How does an antibody domain grip a surface that mixes oily side chains with charges and exposed backbone? On the bacterial tRNA threonylcarbamoyladenosine biosynthesis protein TsaE, a helical stretch and a nearby loop present leucines and aromatic rings among glutamates and lysines. A nanobody has to cover the hydrophobic parts without stranding the polar groups. Every structure and effect described here comes from a prediction model, and no binding was measured.

The target sequence: MKKVSNSVTSTLKIGRIISRHLQPGDIILLYGALGAGKTVLAKGIAQGLGISKDKVISPTFVLLRVHKGKHPLHHFDFYRLKAPHDILALGYEEYFYSEGITLIEWPERLKFLLPKEFLKIKLSAKAANSRVLEFIARGPAYKRLLGKFNEDLRD

The starting nanobody: EVQLVESGGGLVQPGGSLRLSCAASGVLSNVIIMGWFRQAPGKGREFVATHINYGGIDRTNYADSVKGRFTISRDNAGNSVYLQMNSLRAEDTAVYYCLFVTAVDDSNPYSARYWGQGTQVTVSS

Residues are numbered sequentially along each chain, without an antibody numbering scheme. Each trial mutates the parent sequence, meaning the best nanobody so far.

## Tyr110 to phenylalanine

What happens when Y110F removes a hydroxyl from CDR3? Predicted affinity is lower. Tyr110 lies against the target's Leu114, Pro115 and Lys116 and hydrogen-bonds to its Arg138. Phenylalanine still packs here, trading Pro115 for Phe118 and Arg138, but cannot make that bond, which may explain the loss. The nanobody's Arg59 also swaps a hydrogen bond to the target backbone for a salt bridge with the target's Glu93.

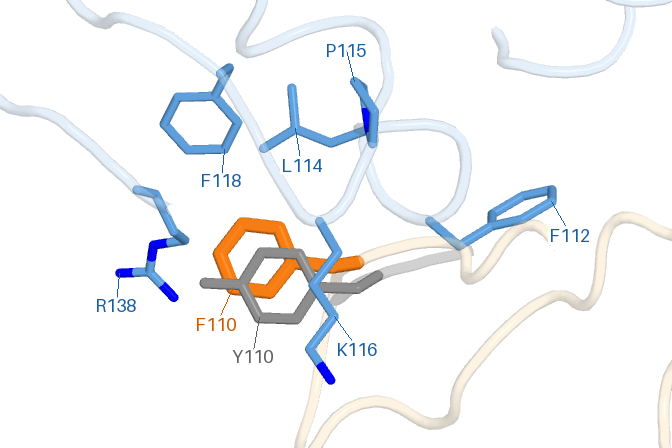
Y110F near the target's Leu114, Lys116 and Arg138, with the old side chain gray, the new one orange and target residues blue. The close-ups each come from a single predicted structure, whose polar contacts are dashed; the text goes by what most predictions agree on, which may be fewer bonds.

## Tyr110 to lysine

And Y110K, at the same position? Predicted affinity is much lower, and the model cannot place the nanobody reliably. Lysine gives up the ring and would bring a positive charge near the target's Lys116 and Arg138, so lost packing and repulsion are both plausible causes.

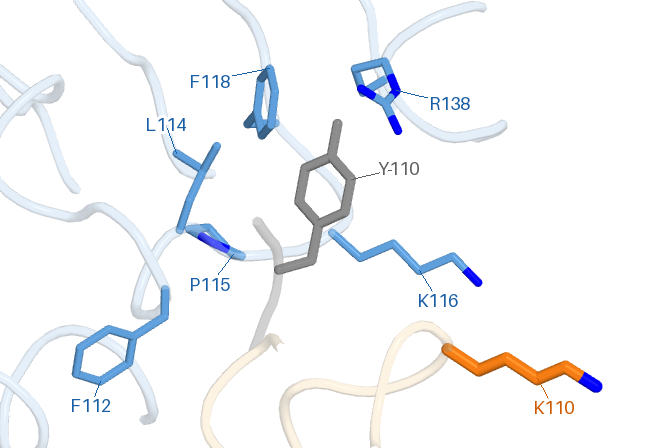
Y110K laid onto the parent's pose, near the target's Lys116 and Arg138.

## Ile32 to proline

What does I32P do in CDR1? It is expected to hurt. Ile32 only grazes the target's Phe112 and Leu113, and proline actually packs against Phe112. Contacts vanish elsewhere, however, including a hydrogen bond from the nanobody's Ser111 to the target's Leu113 backbone. Proline's constrained backbone may shift the surrounding loops.

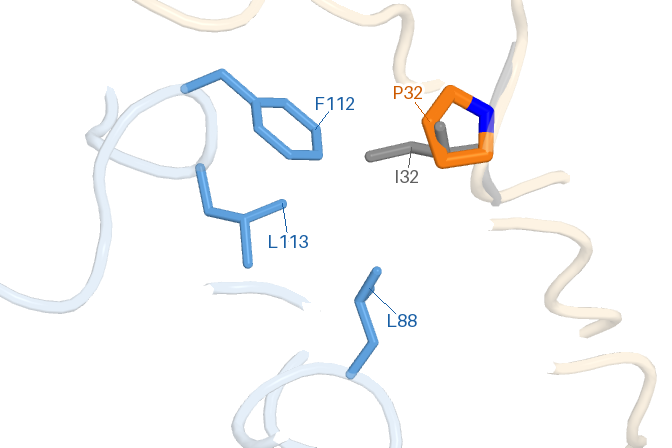
I32P beside the target's Leu88, Phe112 and Leu113.

## Tyr54 to isoleucine

How does CDR2 respond to Y54I? Predicted affinity is lower. Tyr54 spans the target's Leu88 and Phe112, whereas isoleucine reaches only Phe112. Next door, the backbone of the nanobody's Gly55 loses its hydrogen bond to the target's His85.

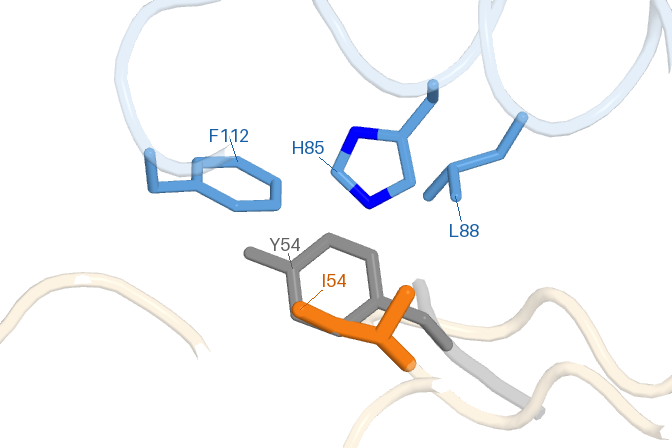
Y54I with the target's His85, Leu88 and Phe112.

## Ser111 to arginine

What about S111R in CDR3? This is expected to hurt badly, and no convincing pose emerges. Ser111 nestles against the target's loop, pairing backbone to backbone with Phe112 and Leu114 and hydrogen-bonding to the backbone of Leu113. Arginine is probably too bulky for so close an approach.

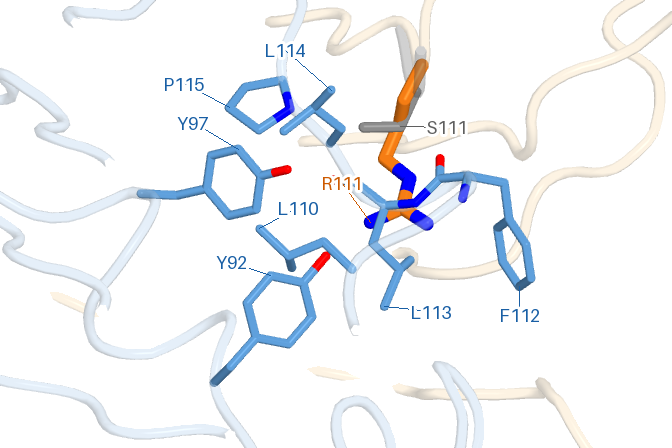
S111R laid onto the parent's pose, beside the target's Phe112, Leu113 and Leu114.

## Tyr54 to leucine

Does Y54L behave differently from the isoleucine version? Predicted affinity is again lower than the parent's. Leucine keeps contact with both Leu88 and Phe112 on the target, yet the bond from the nanobody's Gly55 to the target's His85 disappears again. The two variants suggest that tyrosine helps position CDR2 in a way these smaller side chains do not.

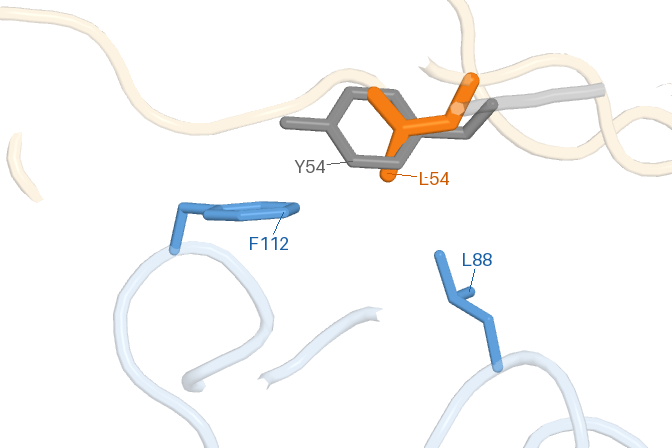
Y54L with the target's Leu88 and Phe112.

## Thr50 to glycine

What follows when T50G removes a CDR2 side chain? Predicted affinity is far lower, with no dependable binding pose. Thr50 both packs against the target's Glu93 and hydrogen-bonds to it. Glycine likely leaves a gap and deprives that carboxylate of a partner.

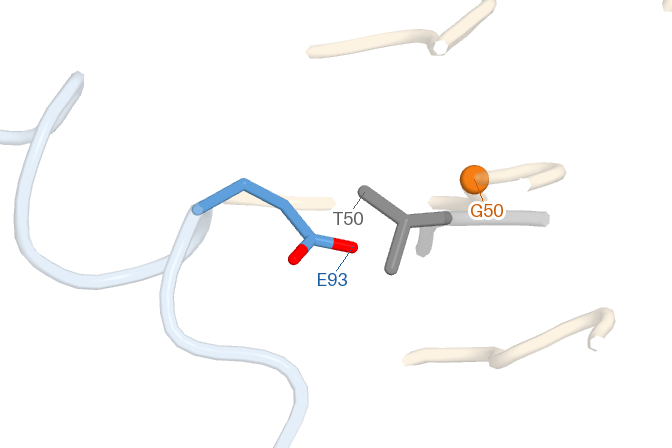
T50G beside the target's Glu93.

## Ile33 to valine

How much does one carbon matter in CDR1, with I33V? Predicted affinity is higher. Ile33 touches the target's Leu88, Tyr92 and Glu93, while valine keeps only Glu93, and the neighboring Ile32 now packs on the target's Leu113. The shorter side chain may let the loop settle better, though the contacts alone don't establish why. I33V joins the parent sequence.

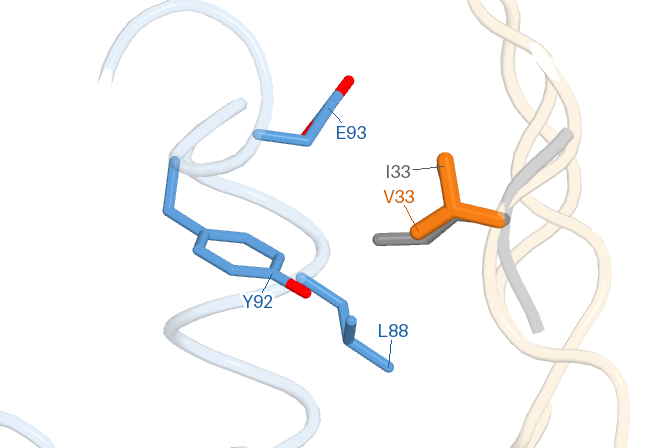
I33V with the target's Leu88, Tyr92 and Glu93.

## Ala103 to proline

What comes of stiffening CDR3 with A103P? Predicted affinity is essentially unchanged. Alanine packs on the target's Phe112 and proline merely brushes it, while the nanobody's Tyr110 gains packing against the target's Arg138. These shifts may offset each other, and the parent keeps alanine.

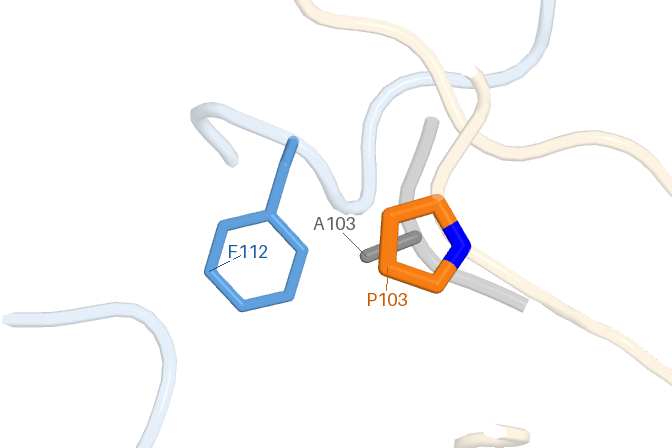
A103P beside the target's Phe112.

## Ser111 to leucine

How does an uncharged replacement, S111L, fare? It is expected to hurt severely. Leucine packs on the target's Phe112 and Leu113 and retains the backbone pairing with Leu114, but serine's hydrogen bonds to Phe112 and Leu113 are gone. Gains in CDR2, including the Arg59 salt bridge, don't compensate. Like arginine, leucine seems too large to let the backbones meet fully.

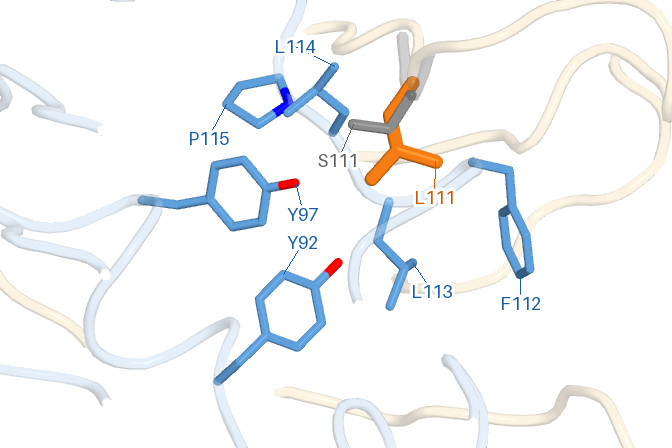
S111L beside the target's Phe112, Leu113 and Leu114.

## Ile32 to serine

What if I32S makes this CDR1 position small and polar? Predicted affinity is lower. In the current parent, Ile32 packs on the target's Leu88, Phe112 and Leu113, but serine holds no lasting contact. The nanobody's Ser111 also loses its bonds to the latter two. New polar contacts with the target's Glu93 appear elsewhere, apparently too little to replace the hydrophobic packing.

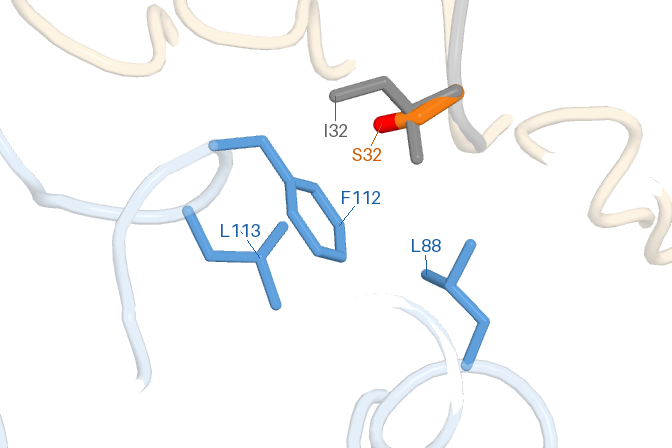
I32S with the target's Leu88, Phe112 and Leu113.

## Leu99 to valine

What does shortening a CDR3 side chain with L99V do? Predicted affinity is much lower, and the docking becomes uncertain. Leu99 is one of several nanobody residues gathered around the target's Tyr97. Valine, shorter and branched nearer the backbone, may leave that ring poorly supported.

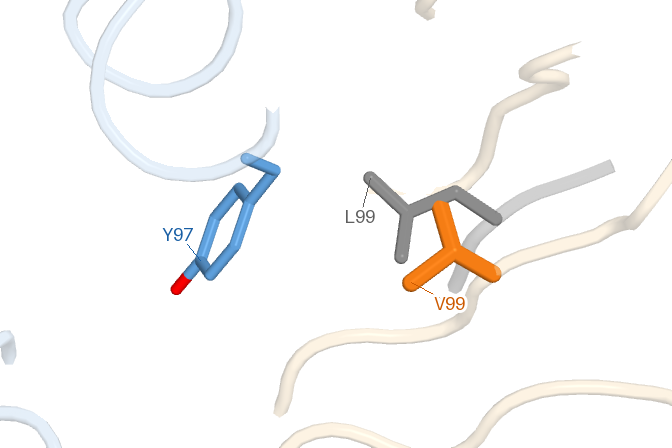
L99V beside the target's Tyr97.

## Arg59 to glycine

What is the effect of R59G in CDR2? It is expected to hurt greatly, leaving no trustworthy pose. Arg59 rests on the target's Ala89 and hydrogen-bonds to the backbone of Leu88 and Ala89. Arginine suits exposed carbonyls near a helix end, and glycine presumably forfeits that anchor.

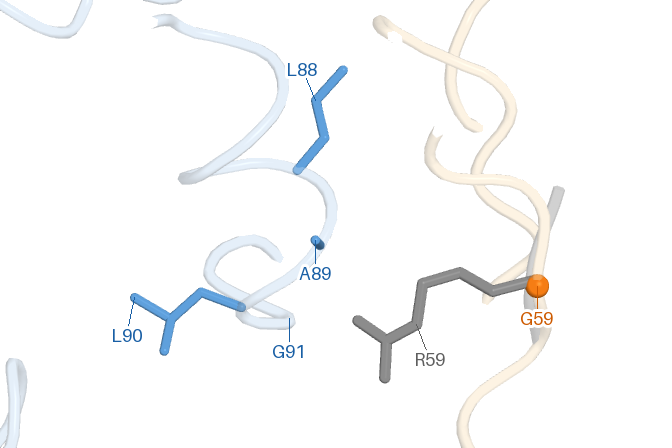
R59G laid onto the parent's pose, near the target's Leu88, Ala89, Leu90 and Gly91.

## Ala112 to glutamate

How does a negative charge in CDR3, from A112E, affect things? It is expected to help. Alanine hardly reaches the target's Lys116, whereas glutamate forms a salt bridge with it. The nanobody's Arg59 also pairs with the target's Glu93, but that bridge has appeared in poorer variants too, so the Lys116 pairing is the likelier explanation. A112E is carried forward.

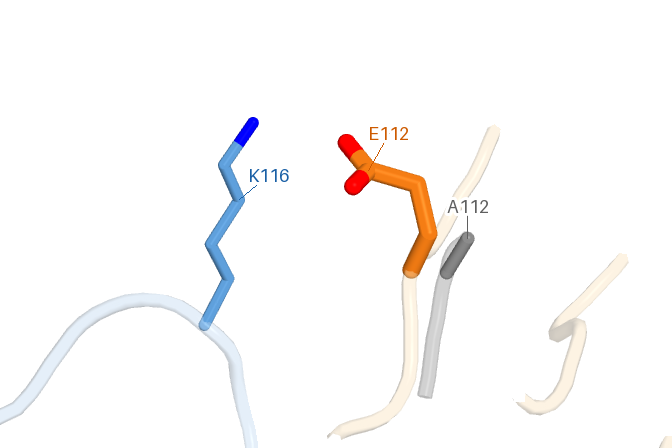
A112E beside the target's Lys116.

## Arg113 to tyrosine

What happens when R113Y puts a ring next to that glutamate? Predicted affinity is lower. Tyrosine keeps arginine's packing on the target's Tyr97 and adds Lys116, and the nanobody's Tyr110 gains contacts too. However, its Arg59 loses a bond to the target's Leu88 backbone, and its Pro109 leaves the target's Phe112. This mixed picture doesn't clearly explain the result.

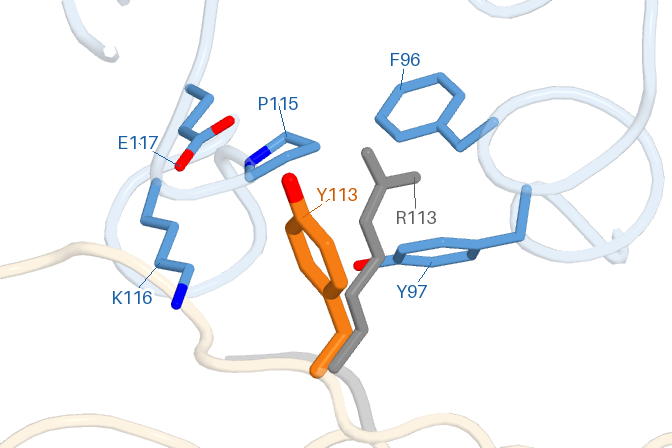
R113Y with the target's Tyr97 and Lys116.

## What the target wants

The best design carries I33V/A112E, with a confidently modelled interface and predicted affinity much higher than at the start.

Its sequence: EVQLVESGGGLVQPGGSLRLSCAASGVLSNVIVMGWFRQAPGKGREFVATHINYGGIDRTNYADSVKGRFTISRDNAGNSVYLQMNSLRAEDTAVYYCLFVTAVDDSNPYSERYWGQGTQVTVSS

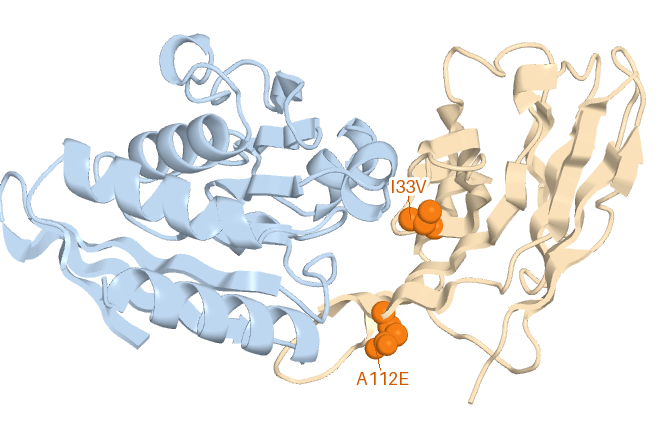
The final complex, with the target pale blue, the nanobody pale orange and the side chains changed by I33V/A112E as orange spheres.

Along the target's helical stretch, the predictions favor polar partners: Thr50 for Glu93, and Arg59 for both Glu93 and the Leu88 backbone. They favor leucine over valine at nanobody position 99, where it joins Phe37, Val101, Arg113 and Trp115 around the target's Tyr97. Against the target's Phe112 and its neighbors, isoleucine is preferred at 32 and tyrosine at 54, with the compact valine at 33 touching Glu93.

Along the target's loop, the predictions favor a small serine at nanobody position 111 for close backbone pairing, flanked by Tyr110 to pack on Lys116 and Glu112 to match its charge. They disfavor bulk at 111, lysine at 110, tyrosine at 113, and glycine at 50 or 59. Extra packing alone is a poor guide here, since several variants gain it while losing hydrogen bonds to the target's backbone, and their predicted affinity is lower.